# Side-chain replacements in a minibinder against archaeal ribosomal protein eL18

The target was eL18, a protein of the archaeal large ribosomal subunit.

Target sequence: MDAKADPTNPVLRETIEFLKEQDAPIWNEVAENLGKVNRQRPEVNLSDLERVAEDGETVIIPGKVLGSGRLTKELDVAAFKASTGAREQIEEDGEFMFIRDLVEENPEGSKVRIVK

Starting binder, 66 residues: QRVRMSIQIFQDDKGDYEVQAYVRYYIDPKGRRSLSFSFDASKSVSLEEVRRIAELVLERLVKLLQ

Here is the predicted structure of the unmutated complex.
């Protein structure tokens, strides 16, 4: 028996419910990805962001952003969770936010890109 | 001067809490300062108590840095 596999997380549940209440379709897509089982939930490294994101973009990761690699681009990044290293690198030139923060700032999801 | 504060509390695989919090100050047209912290708390502590502790720590650190 592995009681540690994917315990119910009240913050995750609240975030998903919040996202589903929003009008813009992007938030429902974020909620669907965030609602996956733990091992299927996205984990994105800074090197992945450097490769795929364009300078000046706003990206949302429906999962965790990890600090592996280098981020030299100016990005506003929202994620459910971030490692300390990832947050520190993002904050060098851009801004890190939790998902609720981004939705409250940009409820229409204009020019927000999902990276998973 | 604009300040943003956010606290998010997570539950790990063992059921214990992890707190991540930040405050961001916007000081001038281009200036920005950030304060962030994280800590763990036992699952035996209530979520209400964990949140209250995180809020107190944020408030205290902000006062010390001003």
């Amino acid at each position: 028996m592995d009681a540690k596999a994917d315990p119910t997380n009240p913050v995750l549940r609240e975030t998903i419910e919040f996202l589903k209440e929003q009008d813009a379709p992007i938030w429902n897509e974020v909620a669907e990805n965030l609602g996956k089982v733990n091992r299927q939930r996205p984990e994105v490294n800074l090197s992945d962001l450097e490769r795929v994101a364009e300078d000046g973009e706003t990206v949302i990761i429906p999962g965790k952003v990890l600090g592996s690699g280098r981020l030299t681009k100016e990005l506003d990044v929202a994620a459910f969770k971030a490692s300390t290293g990832a947050r520190e690198q993002i904050e060098e030139d851009g801004e890190f936010m939790f998902i609720r923060d981004l939705v409250e700032e940009n409820p229409e999801g204009s020019k927000v890109r999902i990276v998973k | 001067q604009r300040v943003r504060m956010s606290i998010q509390i997570f539950q790990d695989d063992k059921g214990d809490y992890e707190v991540q919090a930040y405050v961001r100050y916007y000081i001038d047209p281009k200036g920005r300062r950030s304060l962030s912290f994280s800590f763990d708390a036992s699952k035996s502590v209530s979520l209400e108590e964990v949140r209250r502790i995180a809020e107190l720590v944020l408030e205290r650190l902000v006062k010390l840095l001003q």

The site combined nonpolar target residues (V11, F80, F98) with basic ones (K81, R87) and acidic ones (E91, E95, D101). The binder faced it with three strands. All structures and binding changes were computed, and none was measured in the laboratory. Each mutant was made from the running best, initially the starting binder, and compared with it.

## R4->Y + R32->V

Binder R4, on the first strand, grazed target D101 and E105, while R32, on the third, hydrogen-bonded to the backbone of target E91 and G94. The variant's predicted affinity sank below the running best. It could not be placed reliably on the target. Losing two positive charges beside an acidic surface may have mattered, but neither replacement was tested alone.

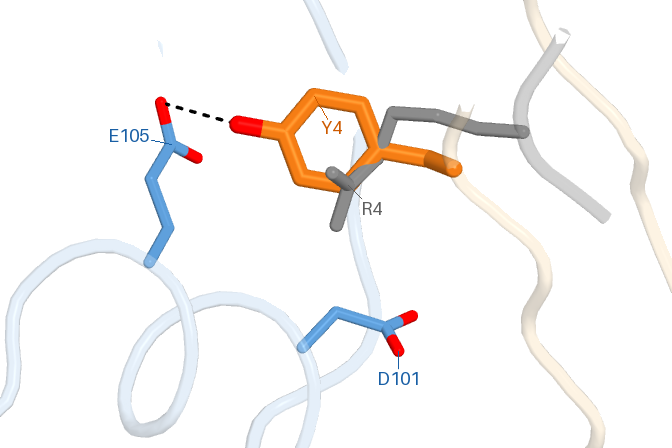
R4->Y near target D101 and E105, with the old side chain gray, the new one orange and target residues blue. Each close-up shows one of several predicted models, with close polar atoms joined by dashes; only those that persist from model to model count as bonds in the text.

## Y22->F

Binder Y22, on the second strand, lay against target F98 and hydrogen-bonded to D101. Predicted binding was preserved. Phenylalanine lacked that hydrogen bond but contacted both F96 and F98. Elsewhere, binder I9 met target V11 and binder R51 paired with target E14. The hydroxyl appeared dispensable, or the new contacts offset its loss. Tyrosine was retained.

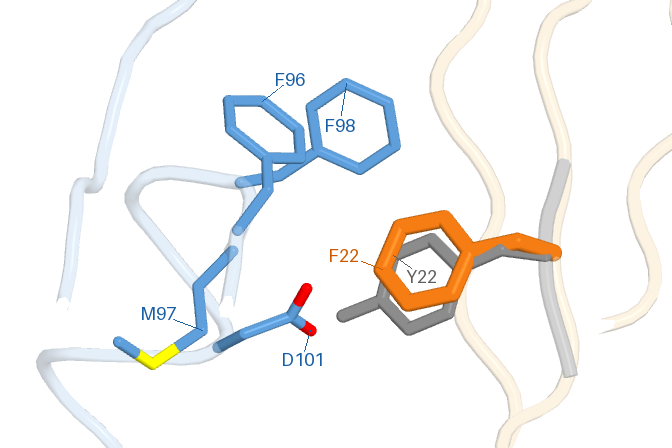
Y22->F beside target F96, M97, F98 and D101.

## Y26->K

Binder Y26, also on the second strand, hydrogen-bonded to target E95. For binding, the replacement was predicted to be inconsequential. Despite its complementary charge, lysine found no lasting partner, while binder Y22 gained contacts with target M97 and the F98 backbone. The original bond was apparently not essential. The mutant was not carried forward.

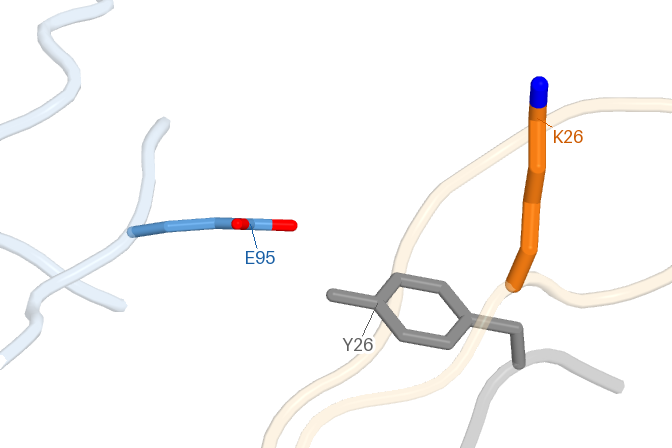
Y26->K with target E95.

## Q11->V

Binder Q11, on the first strand, only brushed target T8 and P10. The valine variant's affinity probably fell below the running best. Its position on the target was uncertain. Such light contacts did not explain the loss, and glutamine stayed.

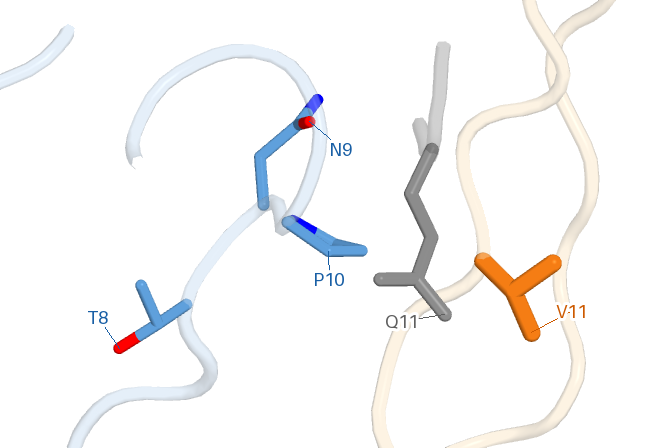
Q11->V near target T8, N9 and P10.

## F10->Y + Y22->W

Binder F10, on the first strand, rested against target F80 and K81, and Y22 contacted target F98 and D101. Predicted binding was greatly improved, and this mutant became the running best.

Y10 kept the ring contacts and added a hydrogen bond to the F80 backbone. W22 reached both F96 and F98 while still hydrogen-bonding to D101, and binder Q20 gained contact with target R87. Both new rings could combine nonpolar packing with hydrogen-bond donation, which plausibly suited this mixed surface, although their contributions could not be separated.

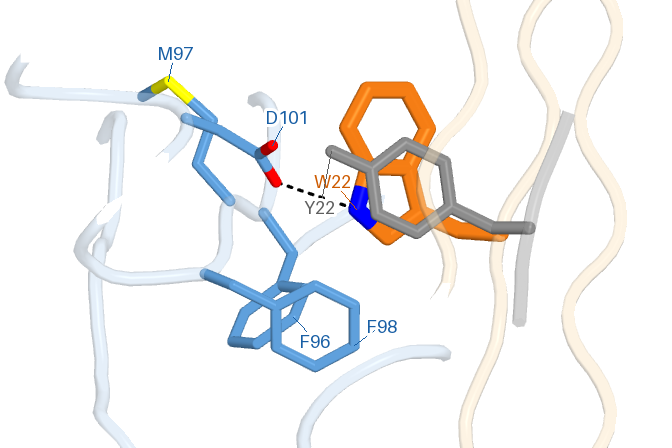
Y22->W beside target F96, M97, F98 and D101.

## R4->L + A21->N

In the new running best, binder R4 formed salt bridges with target E95 and E105. A21, on the second strand, lightly touched target R87 and F98. The pair was predicted to be very harmful to binding and was discarded. No dependable binding arrangement emerged. Leucine could not form salt bridges, and asparagine is poorly suited to strands, so either might have been responsible.

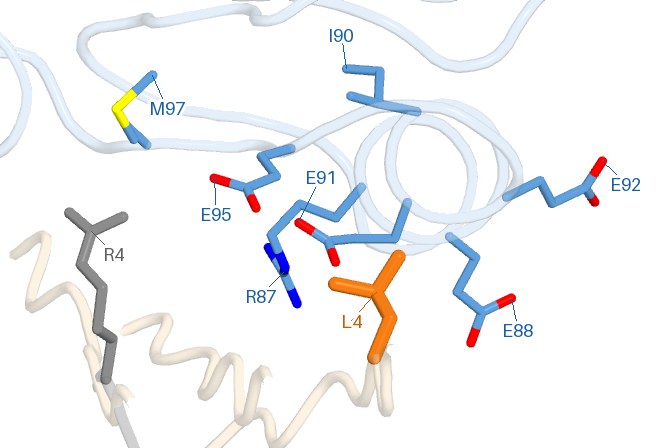
R4->L, with the variant laid onto the earlier design's pose, near target R87, E91, E92, E95 and M97.

## W22->V

Binder W22 covered target F96 and F98 and hydrogen-bonded to D101. The valine variant's predicted affinity rose above the running best, which it replaced.

V22 kept both phenylalanine contacts without the hydrogen bond, and the binder shifted. Binder R24 gained contact with target M97 and a salt bridge to E105, and binder R32 paired with target D76. Binder R4 lost its salt bridges, and Q11 lost contact with target P10. A compact, strand-favoring side chain may have let the sheet settle better. All four residues tried at position 22 touched F98, suggesting that nonpolar contact mattered more than a bond to D101.

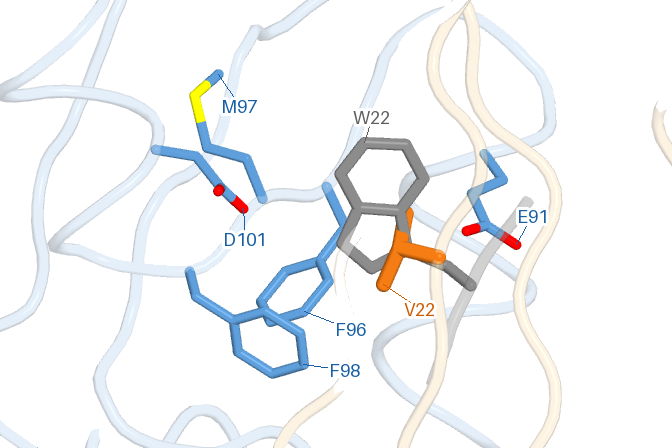
W22->V with target E91, F96, M97, F98 and D101.

## Q11->I + Q20->I

Binder Q11 now shared a backbone hydrogen bond with target T8. Q20, on the second strand, hydrogen-bonded to target R87 and the A82 backbone and lay against F98. Modelled binding was severely impaired, and both glutamines were kept. The complex could not be predicted with confidence. Isoleucine could not reproduce the side-chain hydrogen bonds of Q20, but this mutant alone could not apportion the loss.

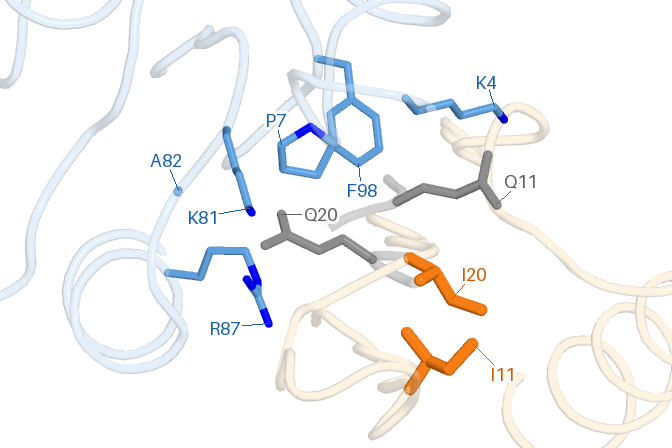
Q20->I and Q11->I, with the variant laid onto the earlier design's pose, near target K4, P7, K81, A82, R87 and F98.

## R33->N + L35->N

On the third strand, binder R33 formed a salt bridge with target E74, hydrogen-bonded to the D93 backbone and lay along D93 and G94. L35 grazed target E91. The pair was computed to be strongly detrimental to binding and was dropped. No reliable placement was found. Asparagine lacked arginine's reach and charge, and two asparagines might also have destabilized the strand.

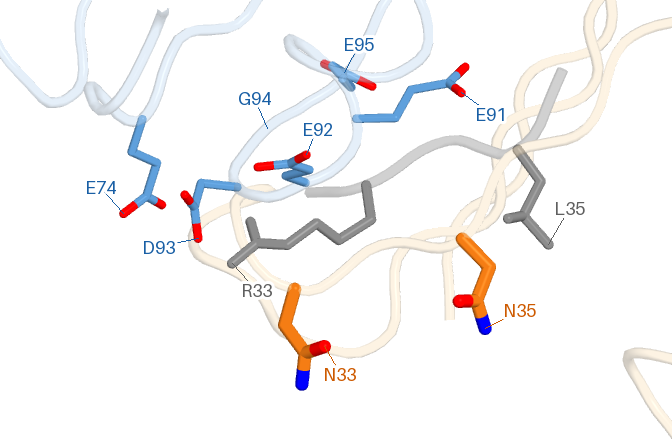
R33->N and L35->N, with the variant laid onto the earlier design's pose, near target E74 and E91 through E95.

## V57->Q + V62->A

Both valines belonged to the binder's helix and had no persistent target contact. The variant's affinity probably stayed level with the running best, which was retained. The new residues also stayed clear of the target, which likely explained the tolerance. The salt bridge from binder R32 to target D76 disappeared without evident cost.

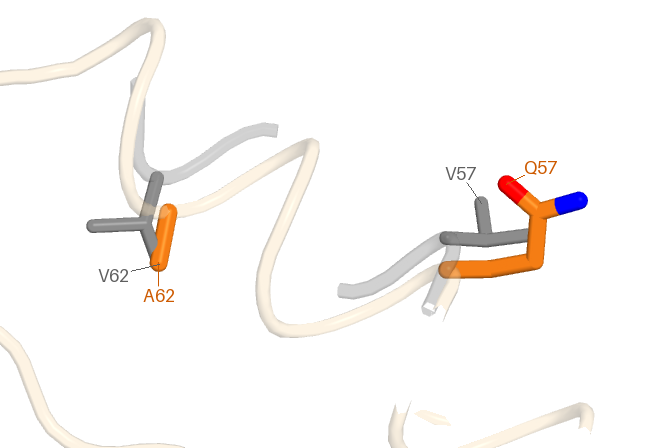
V57->Q and V62->A, with no target residue close enough to be drawn.

## Q20->I

Binder Q20 linked target R87 and the A82 backbone while touching F98. Predicted binding under this single replacement was sharply impaired, so it was rejected. The binder no longer docked convincingly. A glutamine amide can both donate and accept hydrogen bonds, and a purely nonpolar substitute probably left those polar target groups unsatisfied.

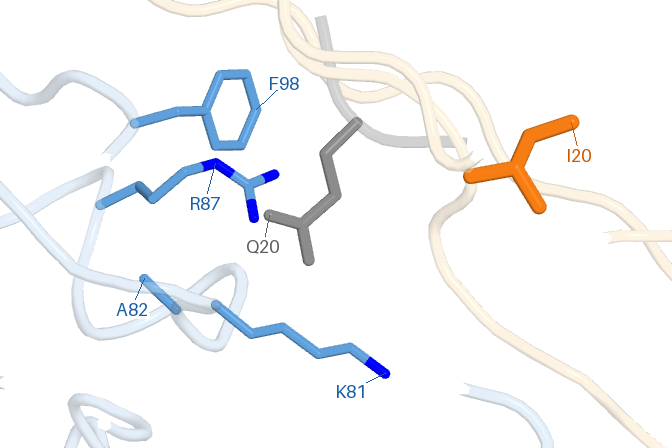
Q20->I, with the variant laid onto the earlier design's pose, near target K81, A82, R87 and F98.

## L35->R

Binder L35 made only marginal contact with target E91. Arginine was predicted to make no real difference to binding and was not adopted. It too merely skimmed E91 and formed no salt bridge. Because strand side chains alternate in direction, it probably pointed away from the face that binder S34 and S36 presented to the target.

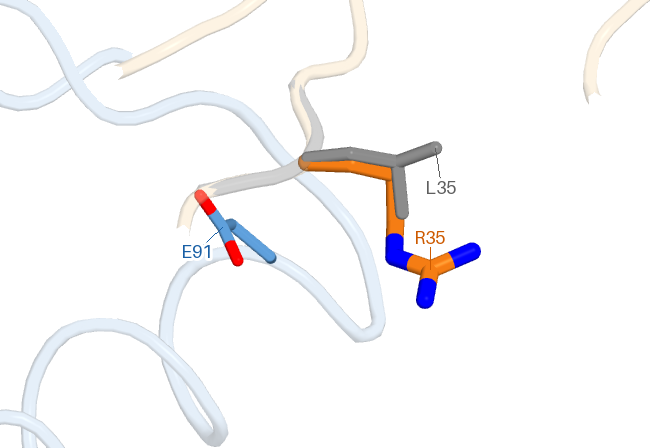
L35->R near target E91.

## Q11->I + S46->P

Binder Q11 was joined to target T8 backbone to backbone, whereas S46, in a loop, made no regular target contact. The variant's predicted affinity dropped far below the running best, and it was set aside. The binder adopted a different pose in which neither new residue steadily touched the target. Proline might have altered the loop, but Q11->I had now appeared in two unfavorable mutants.

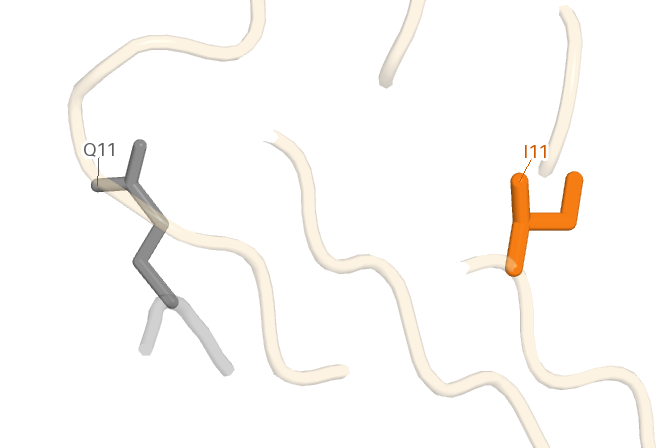
Q11->I, with the old binder laid onto the new pose and no target residue close enough to be drawn.

## D16->N + L35->R

Binder D16, on the second strand, had no stable target contact, and L35 sat at the fringe of target E91. Computed binding was maintained, and the running best was unchanged. N16 remained unengaged and R35 marginal. Salt bridges from binder R32 and R33 to target D76 and E74, respectively, were lost, suggesting that neither was essential.

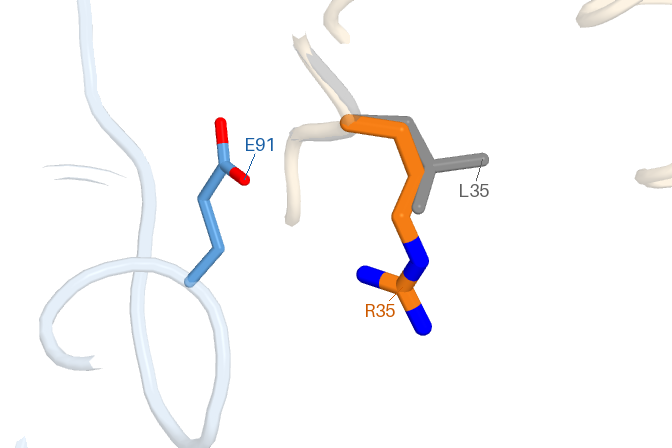
L35->R beside target E91.

## Q11->I

Binder Q11 made its hydrogen bond to target T8 through the main chain. Isoleucine alone was predicted to be highly damaging to binding and was not kept. The model gave no trustworthy arrangement. The contacts did not fully explain this, since isoleucine has the same backbone groups. Like the valine tried earlier, however, it is nonpolar and branched close to the backbone, which might have hindered the approach to T8.

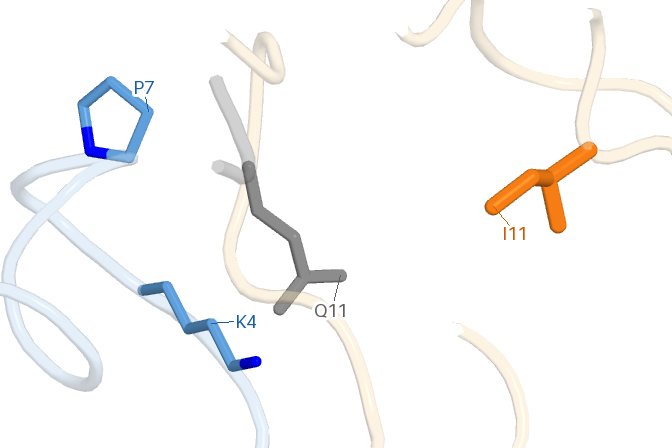
Q11->I, with the variant laid onto the earlier design's pose, near target K4 and P7.

## R33->Q + S34->P

Binder R33 engaged target E74, D93 and G94. Its neighbor S34 nestled against target E91 and E95 and hydrogen-bonded to E91 and the F96 backbone. The variant's expected affinity sank far below the running best, and it was abandoned. Its binding mode was unresolved. Proline, lacking both a hydroxyl and a backbone NH, could have disrupted the strand and its bonds, although the loss of arginine might also have contributed.

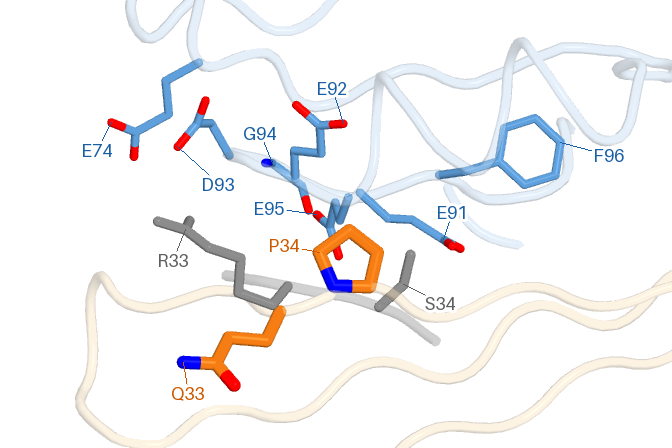
R33->Q and S34->P, with the variant laid onto the earlier design's pose, near target E74 and E91 through F96.

## D28->A

Binder D28 occupied a loop without sustained target contact. Predicted binding was essentially preserved. Alanine was equally unengaged, suggesting that the charge there mattered little, and the running best stood.

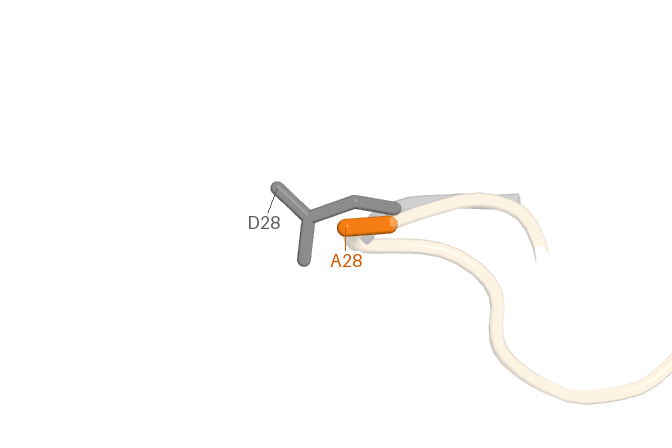
D28->A, with no target residue close enough to be drawn.

## The final design and what the predictions favored

The best design overall carried F10->Y + Y22->V, the latter reached by way of tryptophan. Its interface was modelled confidently, and its predicted binding was far better than the starting binder's.

Final sequence: QRVRMSIQIYQDDKGDYEVQAVVRYYIDPKGRRSLSFSFDASKSVSLEEVRRIAELVLERLVKLLQ

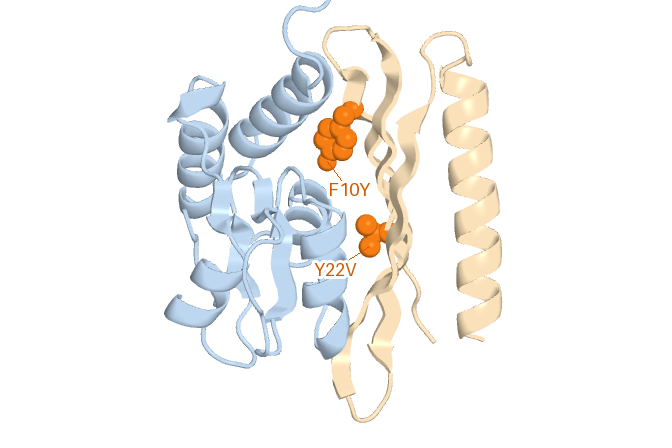
The whole final complex, with the target pale blue, the binder pale orange and the side chains that differ from the start as orange spheres.

The predictions favored a sheet that combined nonpolar packing with well-placed hydrogen bonds. At binder position 22, compact valine suited target F96 and F98 better than tryptophan. At position 10, tyrosine contacted target T8, V11, F80 and K81 and bonded to the F80 backbone, though its benefit was never isolated. Glutamine was preferred at position 20, between target A82 and R87, and at position 11, beside target T8.

Other binder contacts were less directly tested. S6 and Q8 met target F98, and E18 paired with target K81. Arginines at 24, 32 and 33 faced the target's acidic residues, although some of their salt bridges appeared dispensable. Serines at 34, 36 and 38 supplied small polar groups along target E91, R87 and T84.

Replacements at binder positions 16, 26, 28, 57 and 62, and arginine at 35, brought no predicted gain. The predictions argued against branched nonpolar residues at 11, isoleucine at 20 and, on the evidence of paired replacements only, removing interface arginines or putting asparagine or proline into the contacting strands.